The surface this binder covers on a long-chain fatty acid–CoA ligase from Alcaligenaceae is largely helical, with aromatic and aliphatic side chains interspersed with a few polar groups. Nothing here is measured: the structures are predicted, and each effect comes from comparing modelled interfaces.

The target sequence is: MPFTLDFLQSMAHTHGEMTAVQQNGVEVSYAELATAVNALAVALQMLDPTHQSRVGLCAGLTLEYLVSVLAIQAANKIPVLLDAQASSKQLHDVLDVHQPTAIIVDEEGDAKINCDNEIKIRIAQFEGLVLTYHAHTPVPPEDTSGRYPILKL

The starting design, an 87-residue minibinder, is: DLRELFDPLRDYYEYVKDYFLDDDDFDEDDRDEIRDFFERFDRELEELADRIDDGEDEADVFQLFHELFTELLAFIYKYTFIAVRNR

The two are predicted to dock like this:
């Protein structure tokens, strides 16, 4: 059974200020993560309401990548995770096999993948949700050693 | 309710496990690390379920939910490079 929003939403509701991930000294709370994931999941559902359809993802490993994986699953879709270092030909061979109904890309993936713009979702269009978290003045990380791990990206 | 958190976490973990165990694109060293992760995570989930059933303090059990979820995210982040499932 695919991942749902229930776990993330419950964490965001009950412990929303708790840091879920950290990137470059910027802490992202469960509330912020859930918001970004939900916004992208809604966009995916609006583009294609079909359950269990395939959504491609070709991007570098960033916070936006993690948000995208979680959003695909939250939208009740099947992720097709593409190697961001692969050639255009290799990417198109995989896409021909899996036939995703949407493809999430960063700038490099966008340049390599030739498909209809209607199905291409550019991370830059959703960076505003994640950049809102990154636009906060970074604070020194709290010492959380010995209490719980924080995922550092 | 802790059971309402446990079932979604377990279901997500099983999905991740099935996704990665069906993948032939990993080299043998990576497959060993992936198998070791799943064996450890299986045990950690059983321990979490036991603690919930034993009625342990909710704050302590909730901390374990957070730890397991972040471990799973770290695993996904590390091993999501499988972009091509070619024959």
């Amino acid at each position: 059974m695919p991942f749902t929003l229930d776990f993330l939403q419950s964490m965001a509701h009950t412990h929303g200020e708790m840091t879920a991930v950290q990137q470059n000294g910027v802490e992202v709370s469960y509330a912020e993560l859930a918001t970004a994931v939900n916004a992208l999941a809604v966009a995916l559902q609006m583009l294609d309401p079909t359950h269990q359809s395939r959504v491609g993802l070709c991007a570098g490993l960033t916070l936006e990548y993690l948000v995208s994986v979680l959003a695909i699953q939250a939208a009740n879709k099947i992720p097709v995770l593409l190697d961001a270092q692969a050639s255009s030909k290799q990417l198109h061979d995989v896409l021909d096999v899996h036939q995703p109904t949407a493809i999430i890309v960063d700038e490099e993936g966008d340049a390599k993948i030739n498909c209809d713009n209607e199905i291409k979702i550019r991370i830059a269009q959703f960076e505003g949700l994640v950049l809102t978290y990154h636009a906060h003045t970074p604070v020194p990380p709290e010492d959380t050693s010995g209490r719980y791990p924080i995922l550092k990206l | 309710d802790l059971r309402e958190l446990f079932d979604p976490l377990r279901d997500y973990y099983e999905y991740v496990k099935d996704y990665f165990l069906d993948d032939d694109d990993f080299d043998e060293d990576d497959r060993d690390e992936i198998r070791d992760f799943f064996e450890r995570f299986d045990r950690e989930l059983e321990e979490l379920a036991d603690r919930i059933d034993d009625g342990e303090d909710e704050a302590d059990v909730f901390q374990l939910f957070h730890e397991l979820f972040t471990e799973l995210l770290a695993f996904i982040y590390k091993y999501t490079f499988i972009a091509v499932r070619n024959r």

Binder helix 1 lays L5, P8 and L9 against target F7, while helix 3 runs from target H15 past Y30 to L61. Each variant is built on the best design so far, called the template, and compared with it.

L9I/H66Y is predicted to destabilize the complex severely. In the template, binder L9 rests on target F7, and binder H66 hydrogen-bonds to target Y30 and the P149 backbone. The longer tyrosine may not preserve those bonds, but the variant has no reliable placement, and either substitution could be responsible.

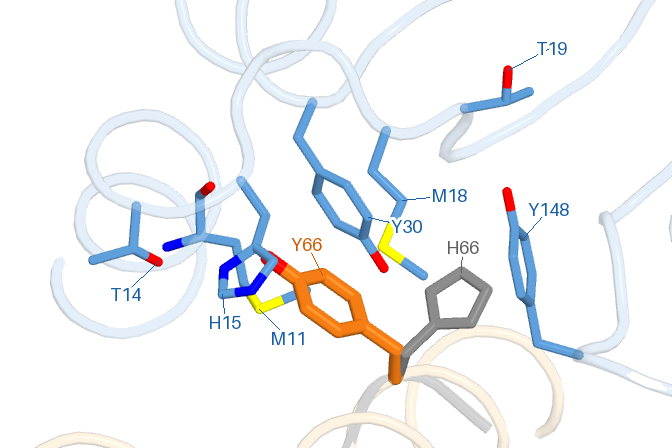
H66Y laid onto the template's pose near target M18, Y30 and Y148, with the old side chain gray, the new one orange and target residues blue. In every panel, a dashed line is a polar contact in that particular model; the text counts only contacts that most of the models share.

With F62G/L73I, computed binding goes down sharply. Binder F62 covers target M11, H15 and M18, and binder L73 meets target L66, L70 and L151. Glycine removes the ring and tends to loosen helices, while isoleucine moves a branch toward the backbone. Either could explain why no dependable docking emerges.

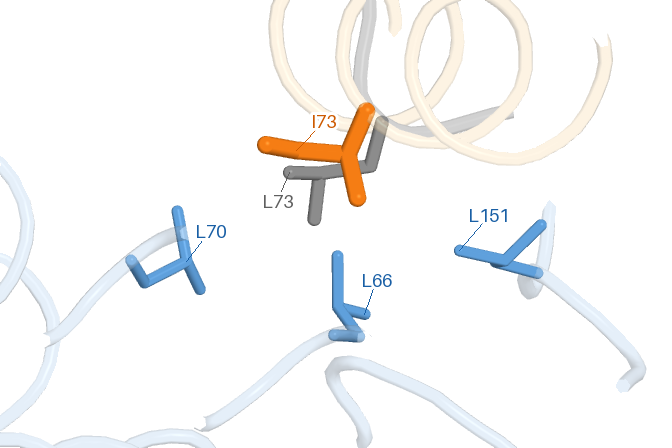
L73I overlaid on the template's pose, with target L66, L70 and L151.

L9I/E67R comes out far behind in the prediction. Besides reshaping the contact with target F7, it reverses the charge of binder E67, which lies against target P149. The binding mode is uncertain, and although L9I recurs, it is not tested alone.

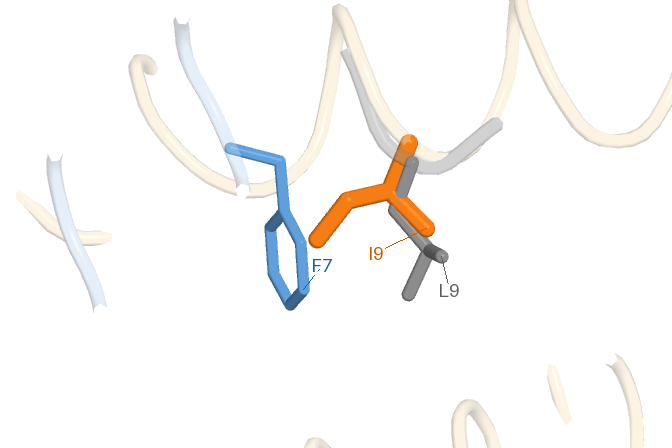
L9I beside target F7, overlaid on the template's pose.

D25Q/Y77M is predicted to bind better and becomes the template. Binder position 25, in a loop, has no persistent target contact before or after. Binder M77 gives up tyrosine's hydrogen bond to the target L61 backbone, keeps touching L61 and L153, and adds Y65 and L66. A flexible nonpolar chain plausibly fits this hydrophobic patch better, though its effect is not isolated.

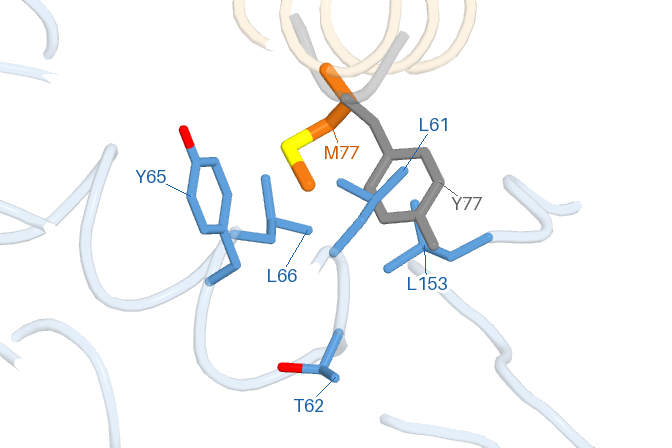
Y77M among target L61, Y65, L66 and L153.

L9I/M77I is predicted to be strongly deleterious. Isoleucine branches at the beta carbon and suits helices less than leucine or methionine, and at binder position 77 it may be too short to span target L61, Y65, L66 and L153. The variant cannot be placed reliably, and L9I again confounds the reading.

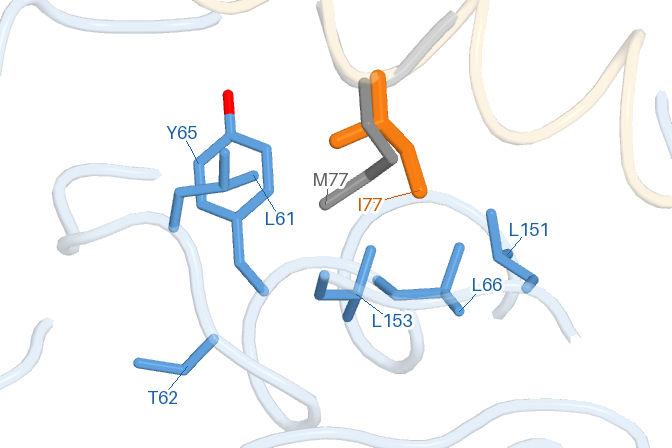
M77I overlaid on the template's pose, near target L61, Y65, L66 and L153.

Y15L/F62H is predicted to bind much worse. In this template, binder Y15 lies on target M1 and P2, and binder F62 on target H15 and M18. Losing one ring and making the other more polar may weaken both patches, but the new contacts are unresolved.

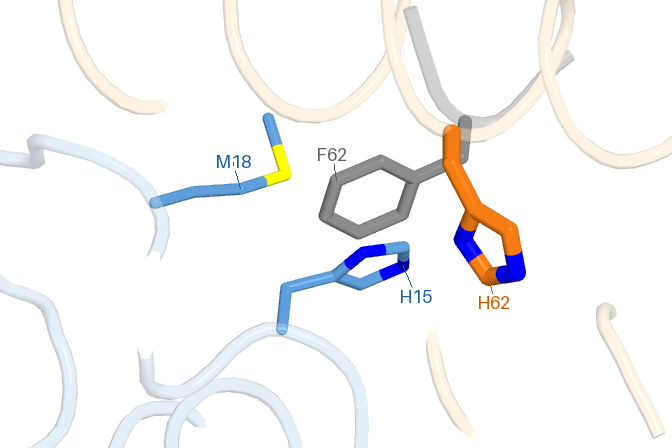
F62H beside target H15 and M18.

Computed binding drops steeply for F65R/L73Q. Binder F65 contacts target F7 and M11, and binder L73 contacts target L66 and L151. Burying a charge or an amide among nonpolar groups is costly, which may be why the variant finds no convincing position.

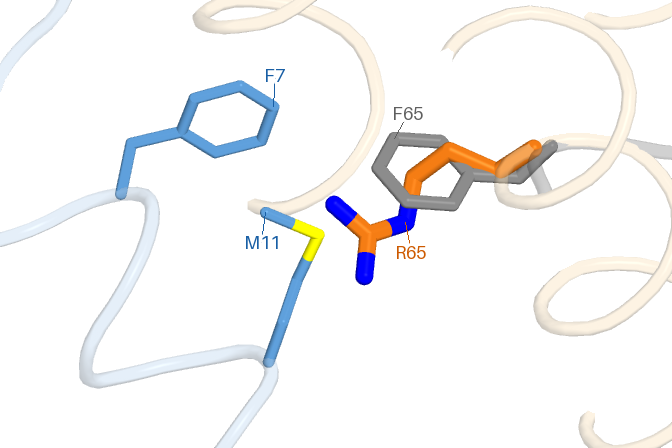
F65R overlaid on the template's pose, with target F7 and M11.

Y12Q/F69L is predicted to destabilize the complex greatly. Binder Y12 touches target P2 and F3 and hydrogen-bonds to Q73, while binder F69 sits among target F3, F7, M11 and Y30. The smaller replacements probably leave gaps, although no trustworthy structure shows this.

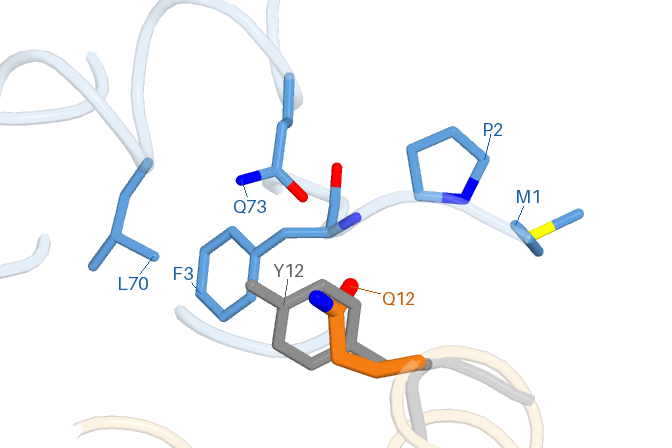
Y12Q overlaid on the template's pose, near target P2, F3 and Q73.

The prediction puts L9Y/Q63M far behind the template. Tyrosine may be too bulky where binder L9 meets target F7, and methionine removes the amide of binder Q63 beside target Y148. With the docking uncertain, neither explanation can be checked.

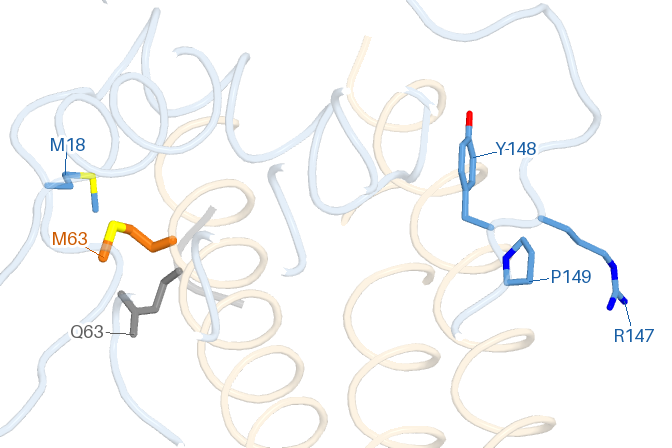
Q63M near target M18, R147, Y148 and P149.

For Y12H/E67Q, the predicted effect is highly deleterious. Histidine is shorter than binder Y12 and may miss target Q73, while glutamine removes the binder's charge beside target P149. Mild as both look, the pair yields no credible complex.

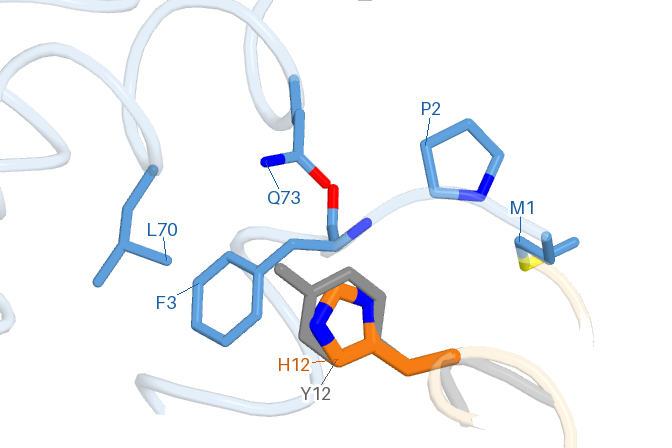
Y12H overlaid on the template's pose, with target P2, F3 and Q73.

Y15F/F65H sends computed binding far down. Binder position 15 loses only a hydroxyl near target M1 and P2, whereas position 65 turns polar against target F7 and M11. The latter seems the likelier cost, but it is not isolated and the variant's placement is unclear.

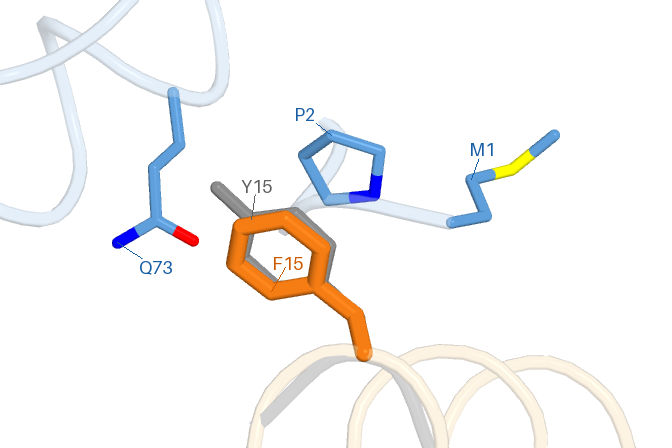
Y15F overlaid on the template's pose, near target M1, P2 and Q73.

Much worse binding is predicted for L5A/F69M. Binder L5 covers target F7, S10 and M11, and binder F69 also reaches that same F7 and M11. Trimming one and removing the other's ring may uncover this shared patch, though the new arrangement is undetermined.

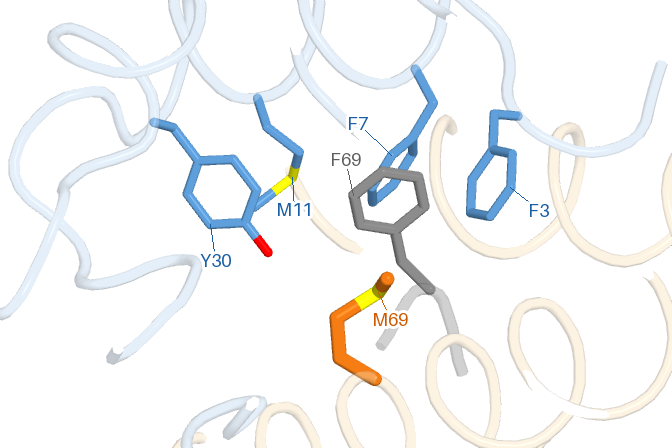
F69M among target F3, F7, M11 and Y30.

D11E/Y15L falls far behind in the prediction. Binder D11 makes a backbone-to-backbone hydrogen bond with target M1, which glutamate could in principle keep. Suspicion therefore leans toward losing the binder's Y15 ring from target M1 and P2, but there is no reliable geometry to confirm it.

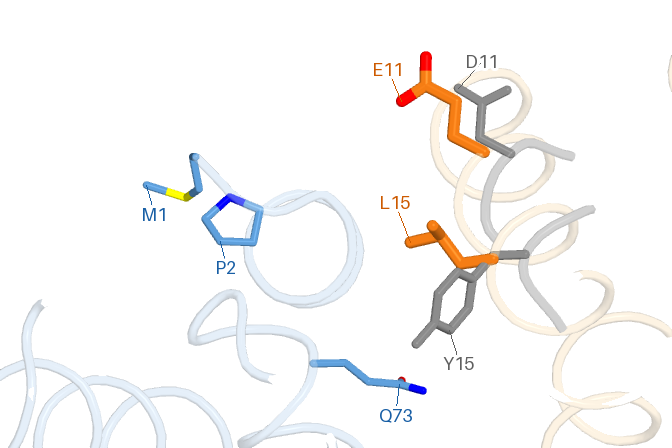
Y15L and D11E with target M1, P2 and Q73.

F65L/F81I is predicted to stabilize the complex greatly, and both substitutions are carried forward. Binder L65 only grazes target F7, where phenylalanine covered F7 and M11. Binder position 81 leaves target L61 and Y65 for V80 and H98, adding a backbone-to-backbone hydrogen bond with target L81.

The whole binder shifts: its helix 1 loses the bond to target M1 and contacts with P2, but binder P8 reaches target D6, binder Y15 meets target Q73, and binder Y19 hydrogen-bonds to the target P79 backbone. Smaller nonpolar side chains may permit this reseating, though neither substitution can be credited alone.

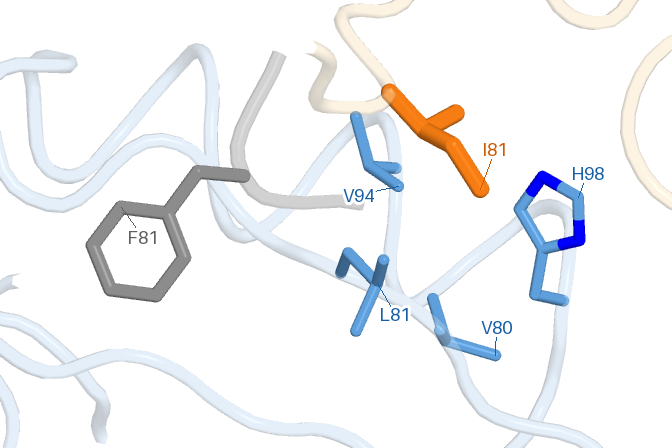
F81I with target V80, L81, V94 and H98, the old binder laid onto the new pose.

Computed binding goes up with Q25V/I76F, which becomes the template. Binder position 25 loses a faint contact with target H98. Binder I76 only brushed target V69 and L81, whereas F76 presses against V69 and P79, suggesting that the ring fills spare hydrophobic space, though Q25V may contribute. The binder moves again, gaining a backbone hydrogen bond between its E4 and target S10, while its H66 and E67 let go of target P149.

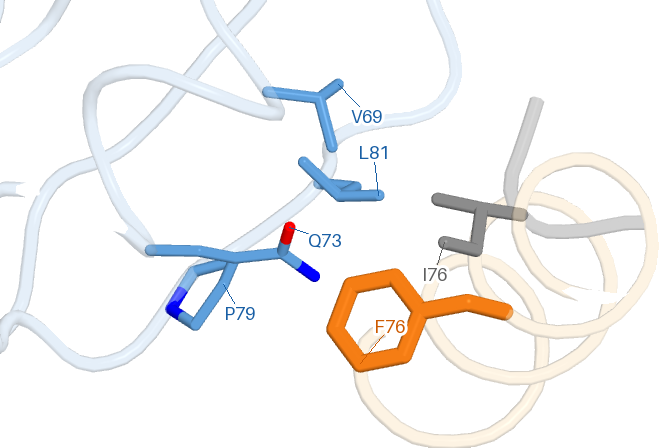
I76F among target V69, Q73, P79 and L81.

Y12F/Q63K is predicted to bind far worse. Binder F12 touches target F3 and T4 but lacks tyrosine's hydrogen bond to Q73, and binder K63 loses glutamine's marginal contact with target M18. The binder shifts, and its Y19 no longer bonds to target P79. The missing hydroxyl is a plausible cause, though the added charge may also matter.

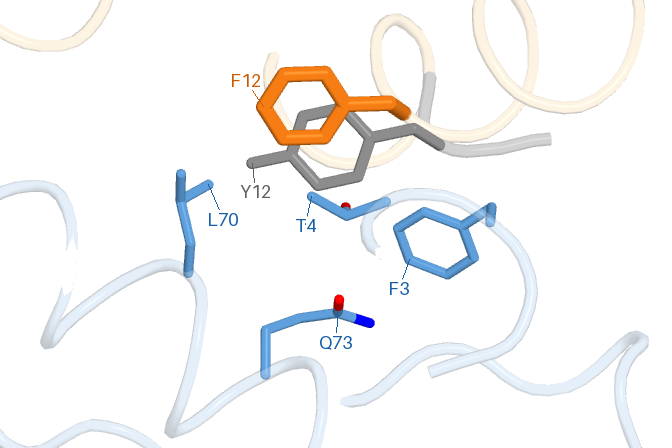
Y12F with target F3, T4, L70 and Q73.

I81G/I82G is predicted to be severely deleterious. Binder I81 lies against target L81 and D83, which glycine scarcely reaches, and binder position 82 has no lasting contact either way. Contacts with target P149 return, but binder F69 and L73 lose target L8 and L70, respectively. Lost packing and a helix loosened by adjacent glycines could both contribute.

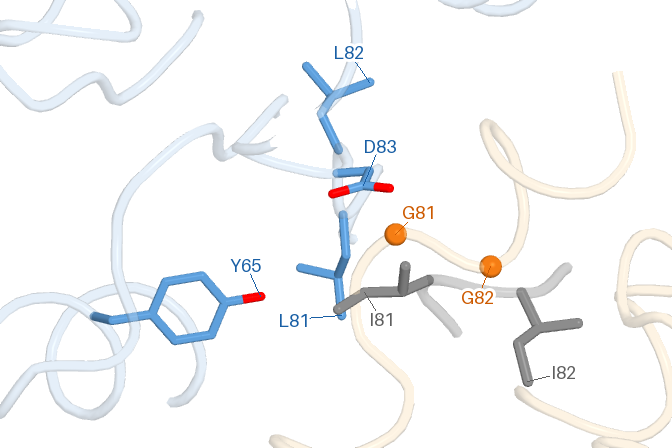
I81G and I82G near target Y65, L81, L82 and D83.

The best design overall carries D25V/F65L/I76F/Y77M/F81I and is predicted to bind far better than the start, with a confidently modelled interface.

Its sequence is: DLRELFDPLRDYYEYVKDYFLDDDVFDEDDRDEIRDFFERFDRELEELADRIDDGEDEADVFQLLHELFTELLAFFMKYTIIAVRNR

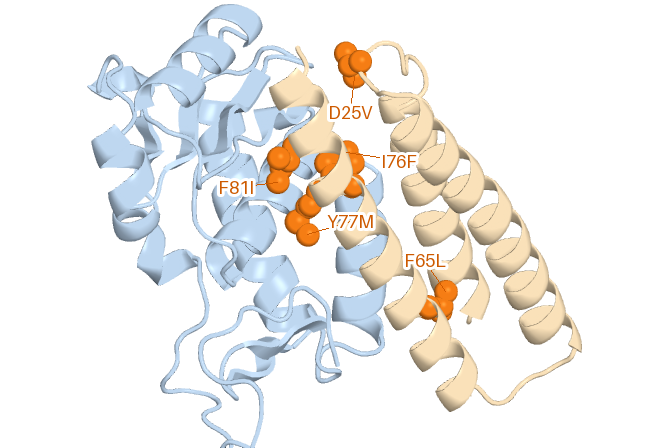
The final complex, with the target pale blue, the binder pale orange and side chains that differ from the start as orange spheres.

Against this target, the predictions favor a hydrophobic face formed by two helices and held in register by a few hydrogen bonds. On binder helix 1, nonpolar L5, P8 and L9 cover the patch around target F7 and M11, and Y15 lies on target F3 and Q73. Tyrosines at binder positions 12 and 19 bond to target Q73 and the P79 backbone. On helix 3, binder F62 meets target H15, binder H66 bonds to target Y30, and binder F69 and L73 supply aromatic and aliphatic packing. The favored combination adds leucine at binder position 65, a ring at 76 against target V69 and P79, and methionine at 77 and isoleucine at 81 beside target L81.

The predictions argue against polar or charged residues at binder positions 62, 65 and 73, glycine in helix 3, and replacing binder L9, Y12, Y15 or F69. Because every substitution comes paired with another, these preferences are inferences from combinations.